Side-chain replacements in a minibinder against a Streptomyces carrier domain-containing protein

The binder covers a largely nonpolar patch on its target, a carrier domain-containing protein from Streptomyces. Phenylalanines and isoleucines from a helix and leucines from a neighboring segment form the patch, and glutamates line its rim. The 82-residue minibinder meets this surface with its first and third helices.

Target sequence: MSQLPEQEEVSRIILEGLRDKLFLDGVTVDTNLVEPGLIDSAGFIRLFIVLEEEFDIEVTAHDLSLDRFQTVRSISEFVIAKRRRTVASESSVDAGRA

Starting binder sequence: PLSREEIERRIRASLDEMDPFFERLARRLAKRGKRVSKREIRRIFADELLEHYEENFDAESPRGKIENLMRILRRVERRLAQ

The predicted pose of the binder on its target:
């Protein structure tokens, strides 16, 4: 099953957020955001807010991992996984059993 | 070493930047039936940040600063879960 269209869409939205909200231009999907210091602590928080607003997900402290937030690619994977969990939760409301 | 005045200035700046996050967190907790104001969350965060500056001064790299922020947020979230 191809995940490329969803990942491309999510990645594009994140890249636009980086450009518009964090003023990071010239970033690709594989650019490391953390090691060269492209994102500081304040930028990290702004990024979290962008993710929650654009994708209607909840980012908790347990979700926070430097490995997940190194690149737009890895952030996209996290967002997709988080969205699938949210959708599954809504679908399973009918699956109640005594 | 950072002066007390500089630490307080850094904490105030961080609180101002984090304010939208505190507001969103308060709203999410309210939906779960937890009554915690944005002001309380901000106070808890400021306490944890002050403790960090008093105990540790060596996180100067961007990576280290992000790690410290993650650590502080985990402590804040844990305190709010009680």
């Amino acid at each position: 099953m191809s995940q490329l269209p969803e990942q491309e869409e999510v990645s594009r939205i994140i890249l636009e957020g980086l450009r518009d909200k964090l003023f990071l231009d010239g970033v690709t999907v594989d650019t490391n955001l953390v090691e060269p210091g492209l994102i500081d602590s304040a930028g990290f928080i702004r990024l979290f807010i962008v993710l929650e607003e654009e994708f209607d997900i909840e980012v908790t402290a347990h979700d926070l991992s430097l490995d997940r937030f190194q690149t737009v690619r890895s952030i996209s994977e996290f967002v997709i996984a988080k969205r699938r969990r949210t959708v599954a939760s809504e679908s399973s409301v009918d699956a109640g059993r005594a | 070493p950072l002066s007390r005045e500089e630490i307080e200035r850094r904490i105030r700046a961080s609180l101002d930047e984090m304010d939208p996050f505190f507001e969103r967190l308060a709203r999410r907790l309210a939906k779960r039936g937890k009554r915690v104001s944005k002001r309380e969350i901000r106070r808890i965060f400021a306490d944890e940040l002050l403790e960090h500056y008093e105990e540790n001064f060596d996180a100067e790299s961007p990576r280290g600063k992000i790690e410290n922020l993650m650590r502080i947020l985990r402590r804040v979230e844990r305190r709010l879960a009680q």

All structures and binding outcomes here are computed predictions, with no affinity measurements behind them. Each mutant is made from and compared with the reference, the best design so far, which is initially the starting binder. Replacements are always in the binder.

1. R63->E/E77->A leaves predicted binding unchanged, and the reference is kept. In helix 3, binder R63 forms a salt bridge with target E35. Glutamate still lies against target V34 and L66 but puts a like charge beside E35. Binder E77 touches target T60 and A61 and hydrogen-bonds to the A61 backbone, whereas alanine only grazes A61. Neither polar interaction appears essential, although the replacements could offset each other.

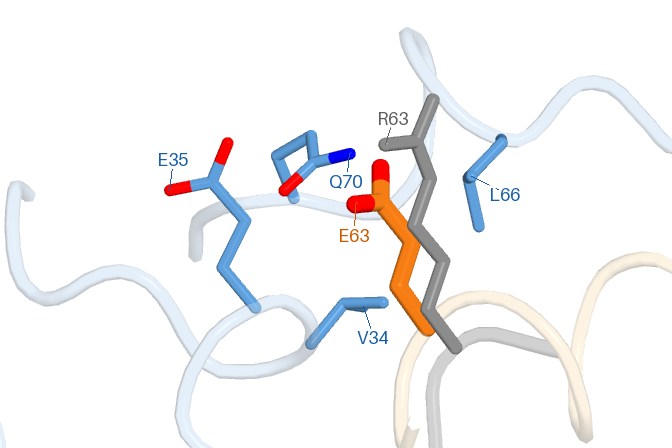
R63->E near target V34, E35 and L66, with the old side chain gray, the new one orange and target residues blue. Throughout, dashed lines are the polar contacts of just the one model drawn; the description keeps to bonds found in a majority of the models.

2. R28->F reduces predicted binding. The arginine, in helix 1, forms salt bridges with target E52 and E58, while phenylalanine merely rests against E58. A new contact between binder F21 and target I49 apparently does not make up for the lost charge pairing.

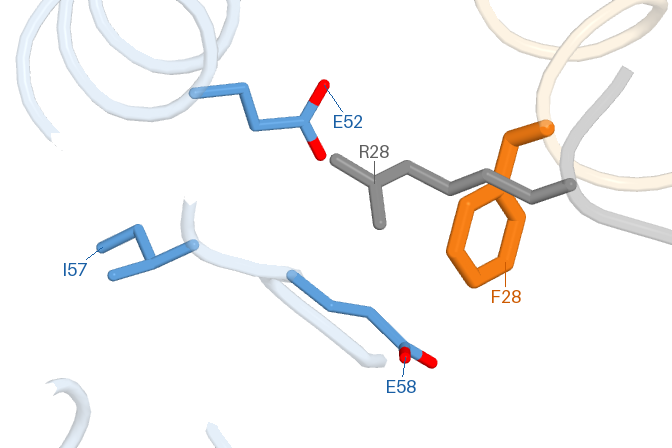
R28->F beside target E52, I57 and E58.

3. With R28->E, predicted binding is strongly reduced. The mutant cannot be placed reliably on the target, so its contacts are unknown. A carboxylate where arginine paired with target E52 and E58 would probably turn attraction into repulsion.

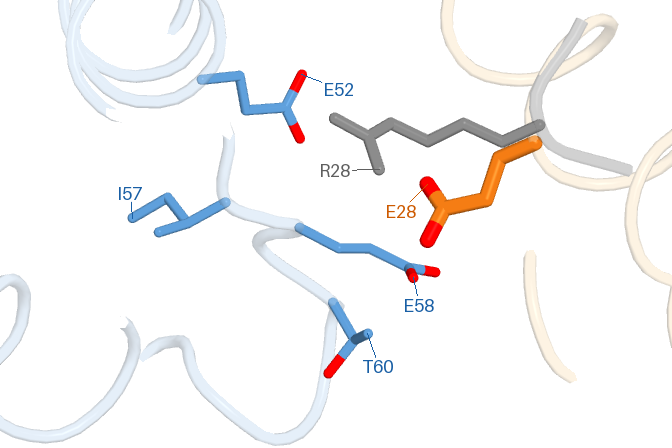
R28->E, overlaid on the reference pose, with target E52, E58 and T60.

4. Predicted binding is reduced by R28->Y. Tyrosine touches target E58 but replaces neither salt bridge, while binder L69 gains a contact with target F44. Adding a hydroxyl to the ring is evidently not enough, which suggests that this site calls for positive charge.

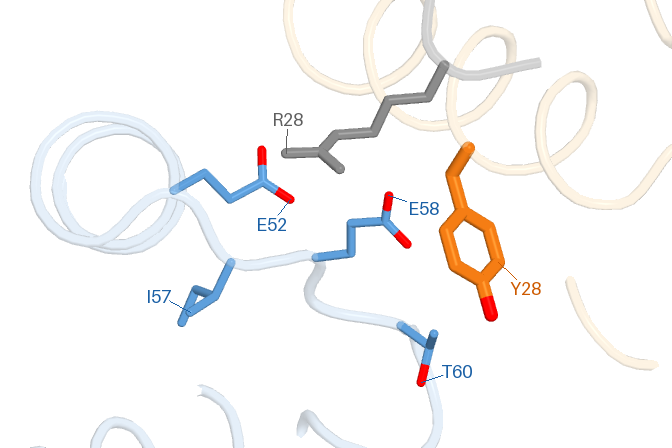
R28->Y with target E52, I57, E58 and T60.

5. The L69->N mutant shows reduced predicted binding. Leucine in helix 3 lies against target S41 and I45, but asparagine scarcely reaches S41. Binder I66, M70 and L73 lose contacts with target V34, S65 and L64, respectively. Binder I66 now touches target S41, and binder E17 hydrogen-bonds to that serine while approaching the like-charged target D40. The polar replacement seems to unsettle packing along the helix.

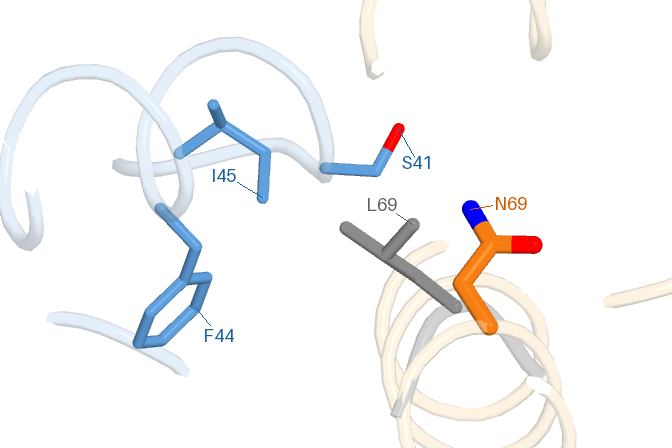
L69->N next to target S41, F44 and I45.

6. R24->A/R28->T strongly reduces predicted binding. In the reference, these helix 1 arginines together pair with target E52, E53 and E58, and binder R24 also covers target I49. The mutant has no dependable modelled placement. Lost attraction to the acidic rim is a likely cause, though the share of each replacement is unresolved.

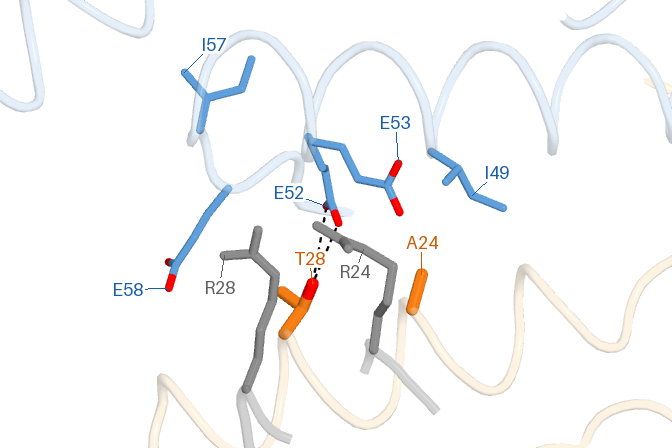
R24->A/R28->T with target I49, E52, E53 and E58.

7. For I66->D, predicted binding is greatly reduced. The isoleucine, in helix 3, sits among target V34, D40, F44 and L66. No reliable arrangement emerges for the mutant, but aspartate would presumably be costly to bury among nonpolar groups and beside another aspartate.

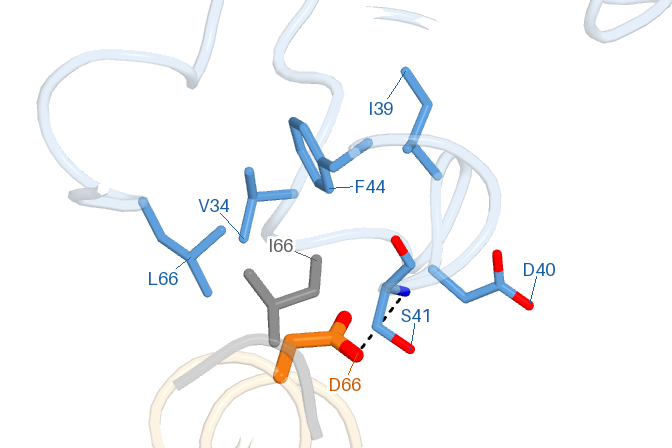
I66->D among target V34, D40, F44 and L66.

8. E77->L improves predicted binding, and this mutant becomes the reference. Leucine gives up the hydrogen bond to the backbone of target A61 but keeps contact with T60 and A61. One helical turn away, binder L73 now reaches target F48. A nonpolar side chain may suit this edge of the patch because it sheds water more easily than glutamate.

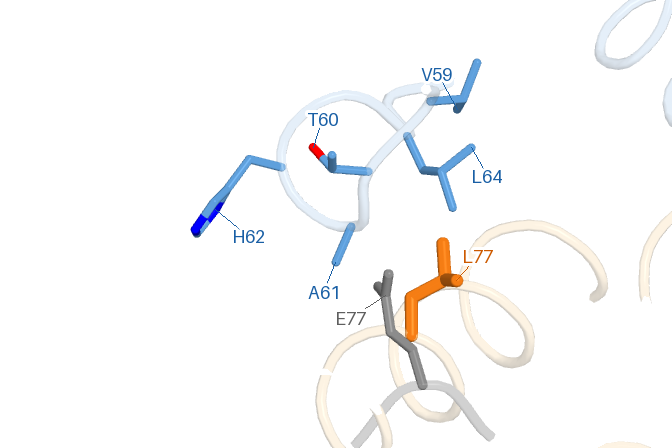
E77->L alongside target T60, A61 and L64.

9. R74->L sharply reduces predicted binding. Arginine in helix 3 touches target A61 and hydrogen-bonds to the backbone of target L64, whereas leucine keeps only the A61 contact. The contacts alone do not explain so large an effect, and the branched side chain may simply fit poorly here.

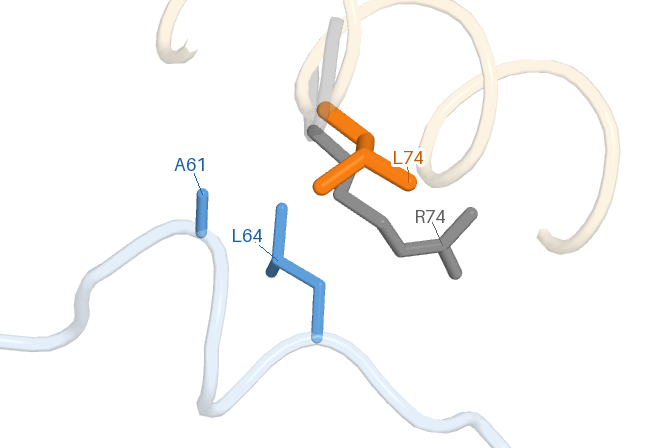
R74->L beside target A61 and L64.

10. With M70->F, predicted binding is improved, and the replacement joins L77 in the reference. Methionine in helix 3 contacts target F44, L64, S65, L66 and F69. Phenylalanine keeps these neighbors and adds target F48. Its larger, rigid ring probably fills this aromatic-lined site more completely.

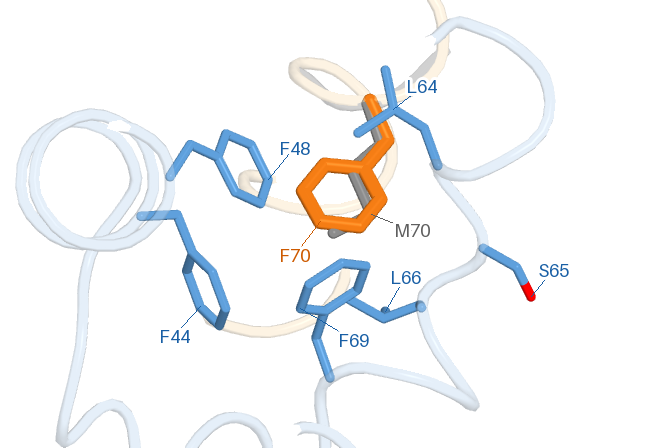
M70->F among target F44, F48, L64 and F69.

11. The reversion L77->E reduces predicted binding. Glutamate regains the hydrogen bond to the backbone of target A61 but leaves T60. Binder F21 and F70 lose contact with target I49 and F44, respectively, and binder R28 loses a hydrogen bond to the target V59 backbone, while binder R24 gains packing against target E52. The preference for leucine thus holds with binder F70 present.

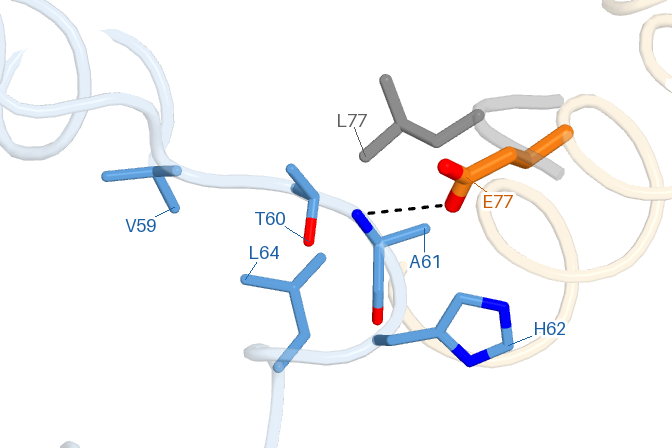
L77->E near target V59, T60 and A61.

12. Predicted binding is unchanged by E17->I/R24->K, and neither helix 1 replacement is kept. Isoleucine touches target A42, as glutamate does. Lysine retains the contact with target I49 and the salt bridge to E52, but not the one to E53. Binder R28 and F70 lose their links to target V59 and F44, respectively. Lysine may be an adequate cation here, unless the isoleucine masks a loss.

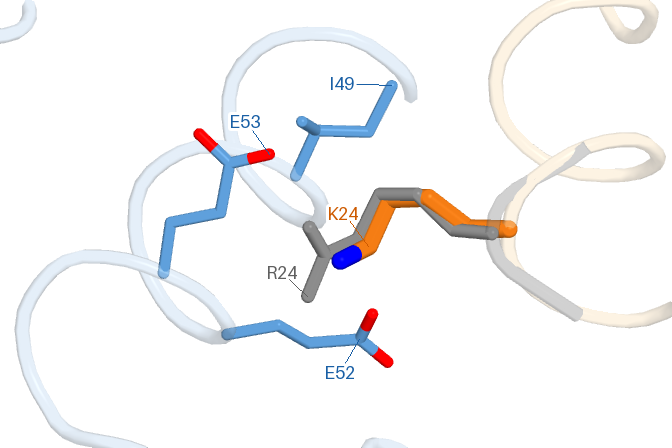
R24->K with target I49, E52 and E53.

13. L73->Y gives strongly reduced predicted binding. Both side chains contact target F48 and L64 from helix 3, and the only interaction lost is the hydrogen bond from binder R28 to the target V59 backbone. That hardly accounts for the result. The bulk or hydroxyl of tyrosine may be hard to accommodate in this nonpolar site.

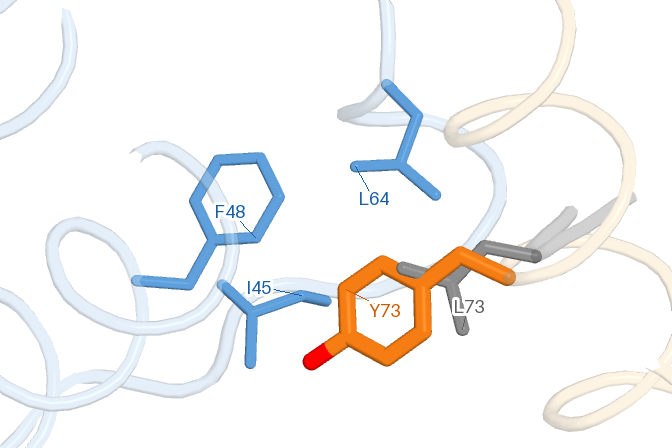
L73->Y beside target I45, F48 and L64.

14. P20->E/R74->A improves predicted binding, and both replacements enter the reference. In helix 1, proline only brushes target I49, whereas glutamate packs against it despite the nearby negative charge of target E53. Alanine keeps arginine's contacts with target A61 and L64 without the backbone hydrogen bond, so that bond appears dispensable. Binder F21 gains target F48, and binder R28 loses its bond to target V59. Removing proline may regularize the helix, and alanine may fit where leucine does not, but neither replacement can be credited alone.

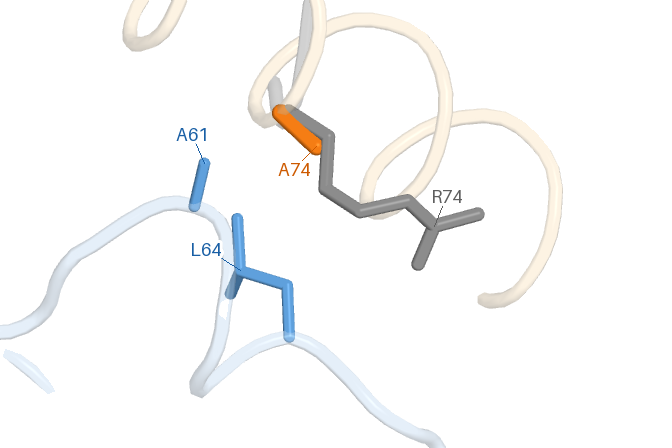
R74->A next to target A61 and L64.

15. With G64->S, predicted binding is unchanged, and the reference keeps glycine. Neither residue makes a lasting target contact from this helix 3 position, which probably explains the tolerance.

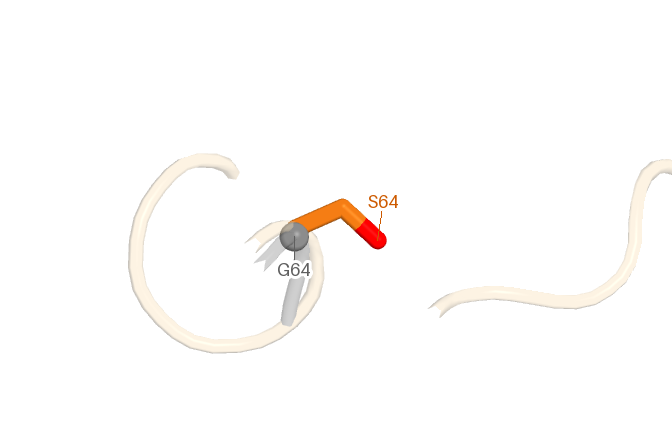
G64->S, with no target residue close enough to be drawn.

16. Predicted binding is reduced by the reversion F70->M. Methionine still reaches target F44, F48, L64, L66 and F69, but not S65. Binder F21 loses target F48, while binder I66 gains target D40. With such similar neighbors, the advantage of phenylalanine probably lies in how well its ring fills the site.

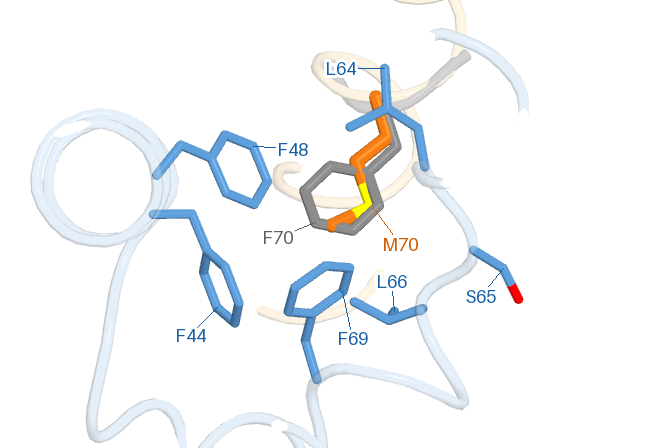
F70->M among target F44, F48, S65 and F69.

The best design overall is mutant 14, which carries P20->E/M70->F/R74->A/E77->L. Its predicted binding is greatly improved over the starting binder, and its interface is modelled with confidence.

Final binder sequence: PLSREEIERRIRASLDEMDEFFERLARRLAKRGKRVSKREIRRIFADELLEHYEENFDAESPRGKIENLFRILARVLRRLAQ

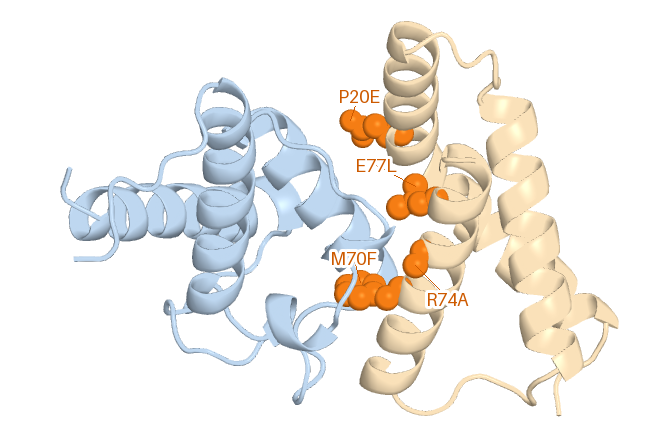
The whole final complex, with the target pale blue, the binder pale orange and side chains that differ from the start as orange spheres.

Against this target, the predictions favor a closely fitted nonpolar face on helix 3. It has phenylalanine at binder position 70, against target F44, F48 and F69, flanked by isoleucine at binder position 66 and leucines at 69, 73 and 77. On helix 1, binder M18 and F21 extend this face over target I45, and positive side chains at 24 and 28, joined by binder R32 in the final model, pair with target E52, E53 and E58. Glutamate at binder position 20 and alanine at 74 are favored as a pair. The predictions disfavor removing or reversing the charge at 28, putting aspartate at 66 or asparagine at 69, and assuming that any hydrophobic side chain will fit, since tyrosine at 73 and leucine at 74 both fare poorly.